# Side-chain preferences at a nanobody interface with a DUF4440 protein

The target is a DUF4440 domain-containing protein from Colwelliaceae.

Target sequence: MKIIKSILVMTLLLNISMSFNLHAHKNDKNEAKIETKNPVIETEAGKAITQFHQALKAGDKVTARALLADDVLIFEGGGVEKSADEYAQHHMLSDMKYLAEINTEVLDYQIKVFGDIAYAMSSSKSTGKYRGKDINSEGMETMVLQKIDGKWKIVHIHWSN

Starting nanobody: AVQLQASGGGFVQPGGSLRLSCAASGFDVRKYSVGWFRQAPGKEREFVSAIMWGGGQTYYADSVKGRFTISRDNSKNTVYLQMNSLRAEDTATYYCAAVDYYPERDESDYDYWGQGTQVTVSS

All structures and outcomes described here are computational predictions, not laboratory measurements.

## CDR3 and its neighbours in CDR1

The first round makes R105Y in the binder's CDR3 (numbering is sequential along each chain), where Arg105 rests against target Met1. The substitution is predicted to weaken binding. The variant cannot be placed reliably on the target, so contacts offer no explanation, and the starting design remains the running best.

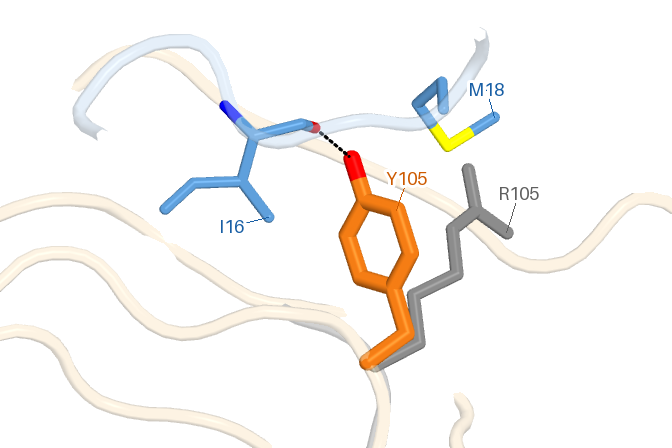
R105Y with target Ile16 and Met18, the old binder laid onto the new pose; close-ups show old side chains gray, new ones orange and target residues blue. Dashes in these pictures mark polar contacts in a single prediction; a bond that most other predictions lack is treated as absent in the text.

Round 2 combines Y102A+R105G, removing side chains that lie against target Ser6 and Ile7, and Met1, respectively. Put simply, the pair is expected to make the binder hold less tightly. No dependable pose emerges. Lost packing surface or a more flexible CDR3 could be responsible, and neither substitution is kept.

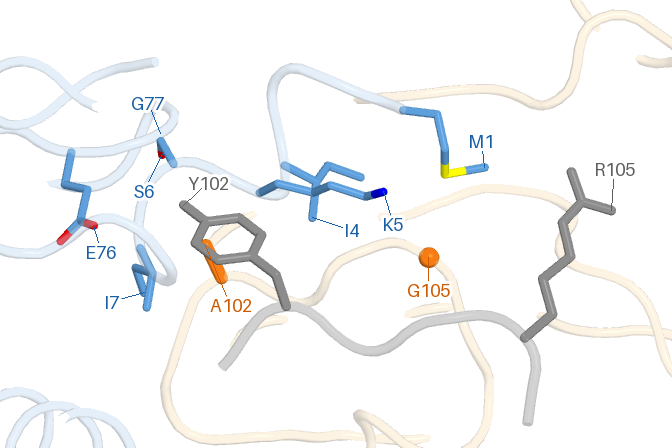
Y102A+R105G, with target residues including Met1, Ser6 and Ile7.

Round 3 introduces Y32T+Y101H. Binder Tyr32 touches target His90, while binder Tyr101 meets target Ile7, Tyr130 and Arg131, hydrogen-bonding to the arginine. On evaluation, predicted binding is weaker than that of the running best. The new arrangement is uncertain, though either smaller side chain may cover the target less well.

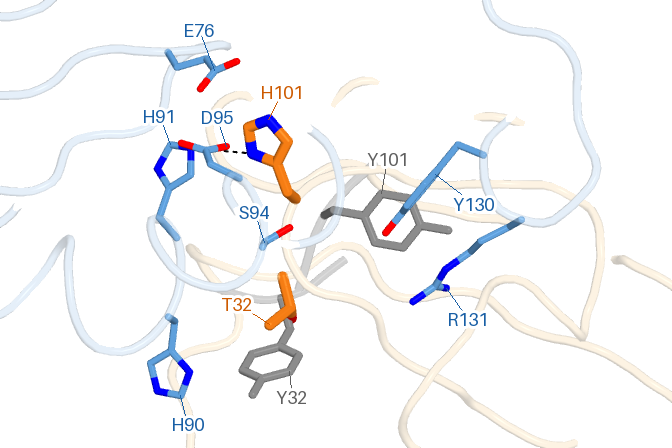
Y32T+Y101H, with target residues including His90, Tyr130 and Arg131.

Round 4, Y32S+Y110R, again replaces the ring beside target His90, along with a CDR3 tyrosine that only grazes target Arg131. The expectation is that binding weakens, and the starting design stands. Without a trustworthy pose, both the missing ring and repulsion between arginines remain conjectures.

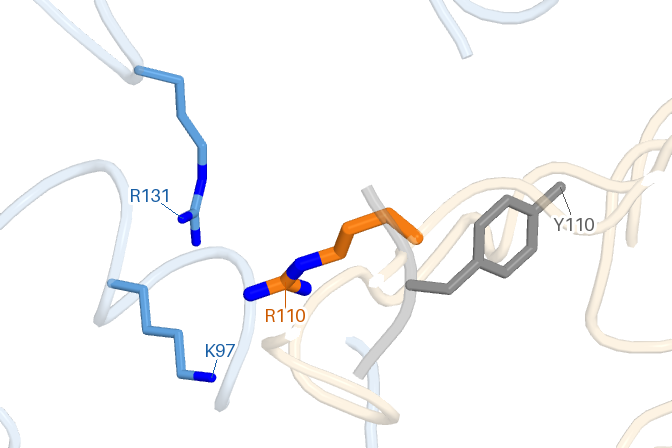
Y110R, with target Lys97 and Arg131.

## Position 31 and the adjoining loops

Round 5 makes K31Y in CDR1. Binder Lys31 forms a salt bridge with target Glu86, hydrogen-bonds to the backbone of target Val80, and engages target His90 and His91 through packing and its own backbone. In short, the binder is predicted to stick more tightly, and K31Y enters the running best.

Tyr31 hydrogen-bonds to target Glu86 and lies against both it and His90, suggesting that a ring with a polar tip suits this patch. Elsewhere, binder Asp100 gains a salt bridge with target Lys97, which may also help, although binder Tyr32, Trp53 and Asp106 each give up some packing.

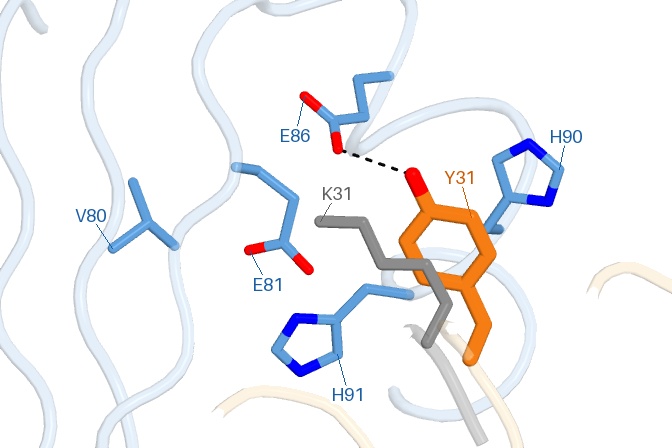
K31Y, with target residues including Val80, Glu86, His90 and His91.

Round 6 tests P103G, at a CDR3 proline that just brushes target Ile3. This variant is computed to bind about as strongly as the running best and is not retained. Gly103 has no lasting partner, and the binder shifts. Its Tyr101 moves from target Tyr130 to His91 and Ser94, its Trp53 regains target Gly79, and its Glu104 loses a salt bridge with target Lys133. Gains and losses plausibly cancel.

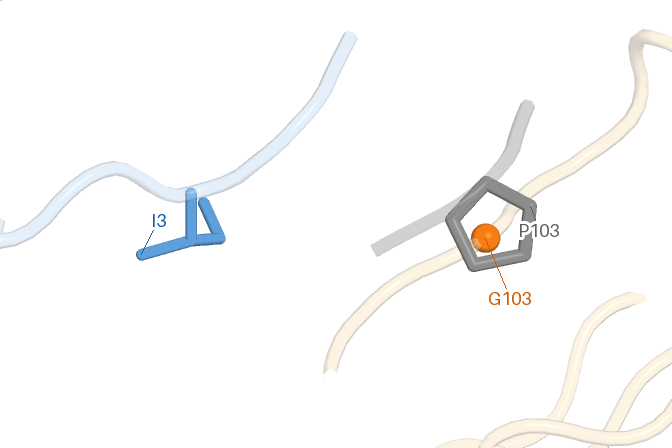
P103G, with target Ile3.

Round 7 applies Y31K+M52R, replacing the tyrosine against target Glu86 and His90 and a CDR2 methionine without a consistent target partner. The prediction is that the pair weakens binding, so it is set aside. In an altered pose, Lys31 again pairs with target Glu86, and Arg52 hydrogen-bonds to the backbone of target Gly77. Binder Asp100 and Glu104 lose their salt bridges. Undoing K31Y may account for the decline, but the effect of Arg52 is not separated here.

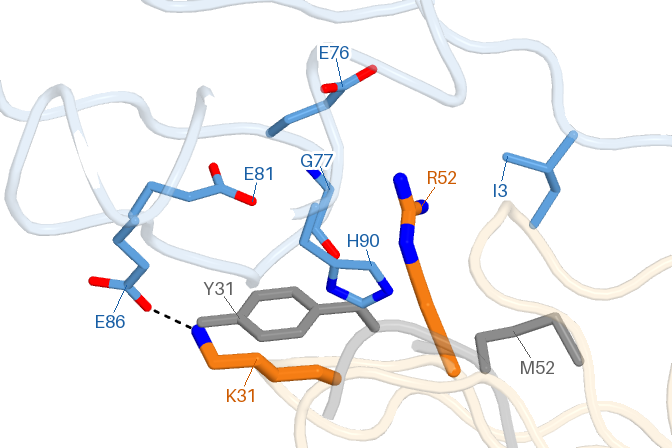
Y31K+M52R, with target residues including Gly77, Glu86 and His90.

Round 8, Y31K+R105F, removes the same tyrosine and changes Arg105, which no longer touches the target steadily. Put plainly, the modelled binder holds less tightly, and the running best keeps Tyr31. The pose moves, Phe105 finds no regular partner, and Lys31 forms a salt bridge with target Glu86. Binder Asp100 again loses target Lys97, consistent with a cost from the shared return to lysine.

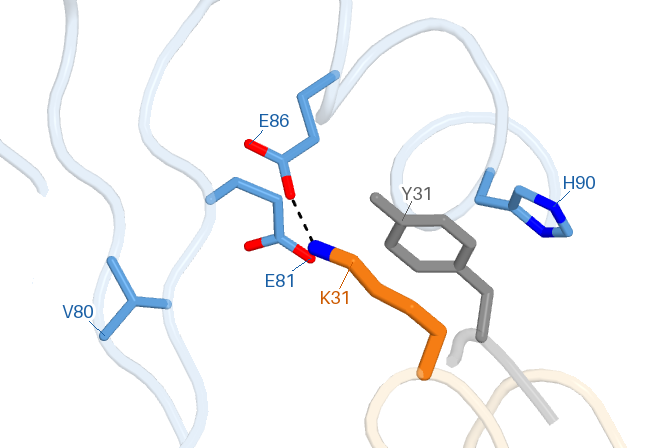
Y31K, with target Val80, Glu81, Glu86 and His90.

Round 9 joins M52R+P103G, at positions that offer only the proline's glancing contact with target Ile3. The variant is predicted to bind more strongly than the running best and replaces it, now carrying K31Y+M52R+P103G.

Neither new residue holds a persistent target contact. Instead the binder resettles, bringing its Trp53 against target Gly79 and Glu81 and its Tyr101 against target His90, while its Asp100 loses hydrogen bonding to target Ser94. Because P103G alone is neutral, Arg52 appears to help in the presence of Gly103, perhaps by influencing how the loops sit.

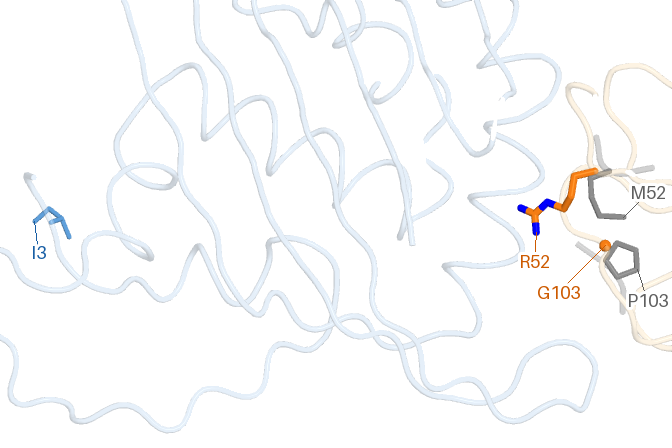
M52R+P103G, with target Ile3.

## Binder Asp100 and its surroundings

Round 10 makes D100H+D109Y in CDR3. Asp100 pairs with target Lys97, while Asp109 pairs with target Lys133 and hydrogen-bonds through its backbone to target Arg131. The pair is expected to weaken binding greatly and is dropped. No reliable pose is found, but removing acids that face lysines is a likely cost, with each position's share unknown.

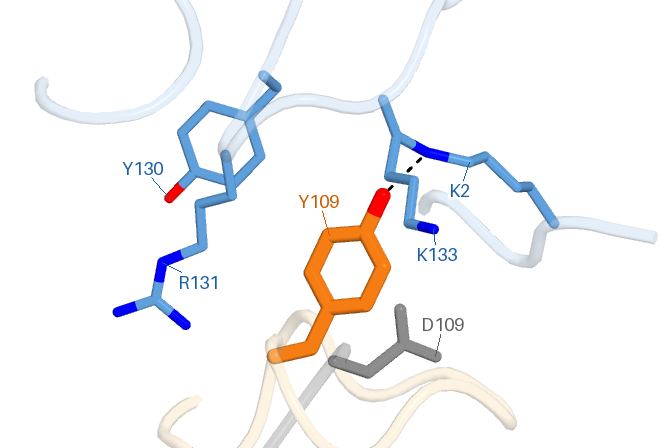
D109Y, with target residues including Tyr130, Arg131 and Lys133.

Round 11, Y31F+D100N, removes the hydroxyl that bonds to target Glu86 and the charge that faces target Lys97. In brief, the predicted hold is looser, leaving the running best unchanged. Phe31 still rests on target Glu86 and His90, Asn100 makes a backbone hydrogen bond to target Ser94, and binder Arg30 gains a salt bridge with target Glu86. These apparently fail to offset the lost hydrogen bond, the lost salt bridge, or both.

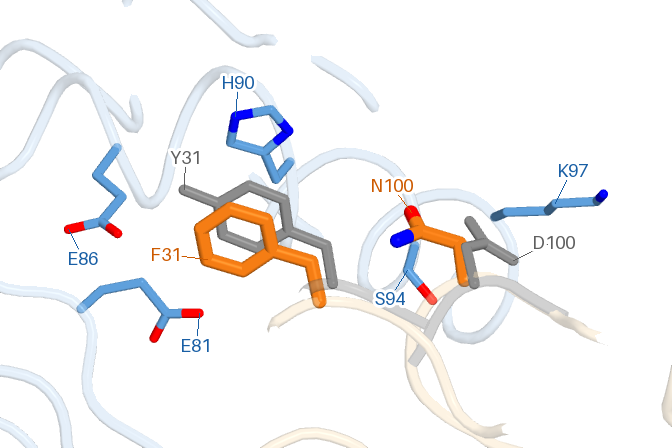
Y31F+D100N, with target residues including Glu86, His90, Ser94 and Lys97.

Round 12 introduces Y31E+Q57A. Tyr31 contacts target Glu86 and His90, whereas Gln57 in CDR2 has no settled partner. On evaluation, computed binding is stronger than that of the running best, and both substitutions are carried forward.

Glu31 leaves target Glu86 and hydrogen-bonds to target His90, while Ala57 makes no steady contact. In the shifted pose, binder Tyr32 leans on that histidine, binder Asp100 hydrogen-bonds to it, and binder Gly55 gains a backbone hydrogen bond with target Gly77. The salt bridge to target Lys97 disappears, as does packing on target Gly79 and Glu81. Closer engagement of the histidine may outweigh these losses, though neither substitution can be credited alone.

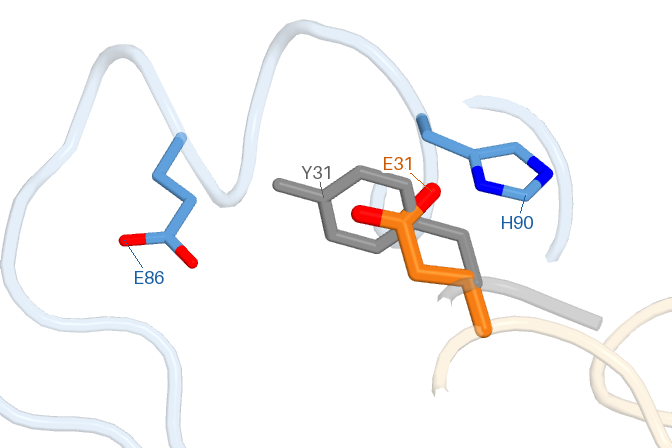
Y31E, with target Glu86 and His90.

Round 13 makes D100E, at an aspartate that now hydrogen-bonds to target His90 and Ser94. The prediction is that binding weakens greatly, so Asp100 stays. The new contacts cannot be assigned with confidence. Since glutamate keeps the charge and adds only a methylene group, the position probably depends on the reach and geometry of its side chain.

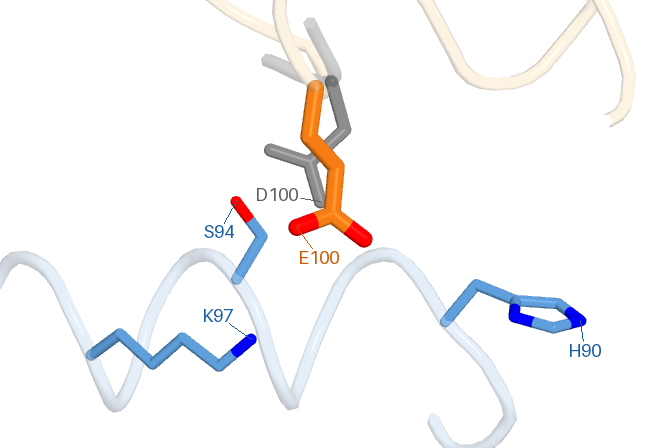
D100E, with target His90, Ser94 and Lys97.

## The CDR2 glycines and the flanking loops

Round 14 tests G54N+S108M. Binder Gly54 skims target Gly77, Gly78 and Gly79, and binder Ser108 lightly touches target Arg131. Put simply, the binder is expected to stick far less tightly, and the pair is discarded. No convincing pose results. Either site may lack room for a larger residue, or position 54 may need the backbone freedom of glycine.

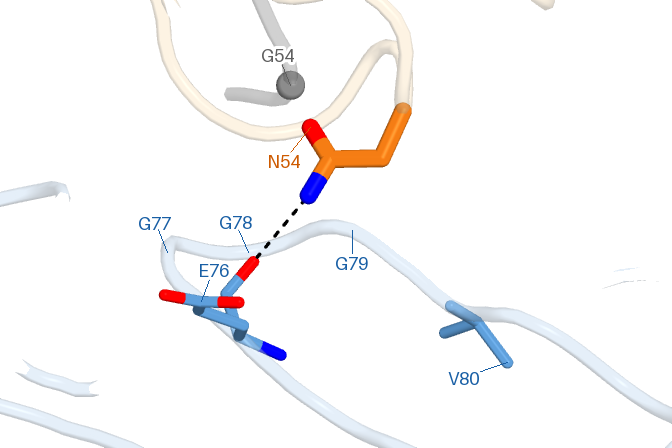
G54N, with the target stretch from Glu76 to Val80.

Round 15 applies G55L+D106Y. Gly55 hydrogen-bonds backbone to backbone with target Gly77 and Gly78, and Asp106 forms a salt bridge with target Lys133. This variant is computed to bind much more weakly than the running best, which stands. Its placement is unresolved. Leucine could obstruct the close approach of the backbones, and tyrosine cannot supply the acid's charge, so either might be responsible.

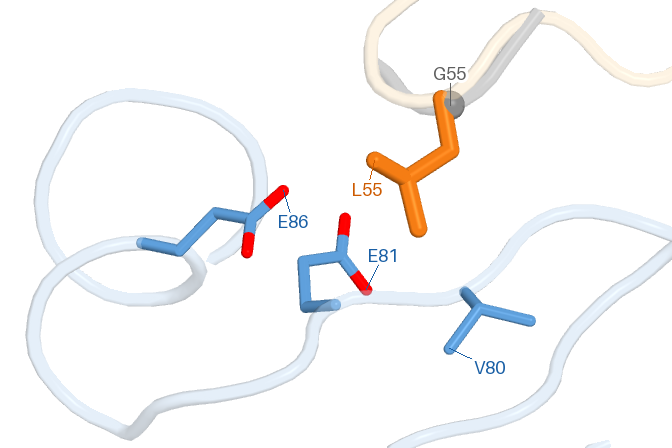
G55L with target Val80, Glu81 and Glu86, the old binder laid onto the new pose.

Round 16 makes E31Y+Y102H. Glu31 bonds to target His90, while Tyr102 now lies along the target helix at Ser94, Asp95 and Tyr98, hydrogen-bonding to Asp95. The pair is predicted to weaken binding greatly and is not kept.

The binder shifts, with Tyr31 against target Glu86 and His90, and His102 leaving the helix to bond with target Glu76. Binder Tyr32 loses target His90, and binder Gly55 loses its bond to target Gly77. Losing the tyrosine on the helix is a plausible cause, but the change at position 31 may contribute.

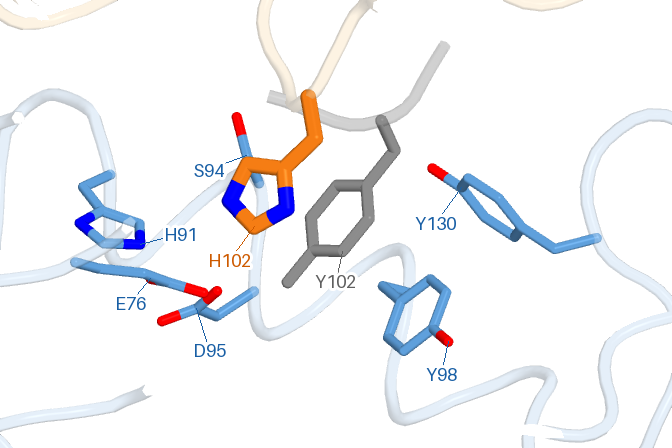
Y102H, with target residues including Glu76, Ser94, Asp95 and Tyr98.

## The interface as a whole

The best design in the series is that of round 12, which differs from the start by K31E+M52R+Q57A+P103G. It is predicted to bind far more strongly than the starting nanobody, with a confidently modelled interface.

Final sequence: AVQLQASGGGFVQPGGSLRLSCAASGFDVREYSVGWFRQAPGKEREFVSAIRWGGGATYYADSVKGRFTISRDNSKNTVYLQMNSLRAEDTATYYCAAVDYYGERDESDYDYWGQGTQVTVSS

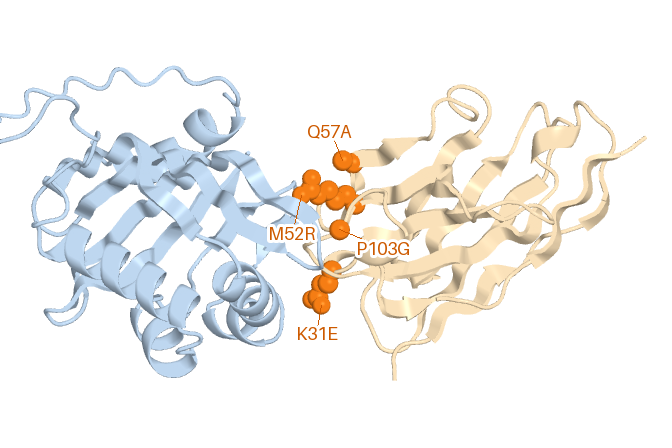
The whole final complex, with the target pale blue, the binder pale orange and side chains that differ from the start as orange spheres.

The predictions favor a binder that surrounds target His90 and the following helix with aromatic rings and hydrogen-bonding groups. Binder Tyr32, Tyr101 and Tyr102 supply the rings, and Asp100 supplies a short acid that glutamate does not replace. At binder position 31, tyrosine is preferred to lysine, and glutamate does better still when accompanied by Ala57. Arg52 with Gly103 is also favored, apparently indirectly.

Beside this core, binder Trp53 covers target Glu76 and His91, binder Gly54 and Gly55 approach the target's glycine-rich loop, and binder Asp106, Asp109 and Asp111 complement target Arg131 and Lys133. Most evidence for individual positions comes from paired substitutions and remains tentative. Within that limit, the predictions favor keeping the CDR2 glycines and CDR3 aspartates, and avoiding bulky replacements for them or smaller residues in place of tyrosines 32, 101 and 102.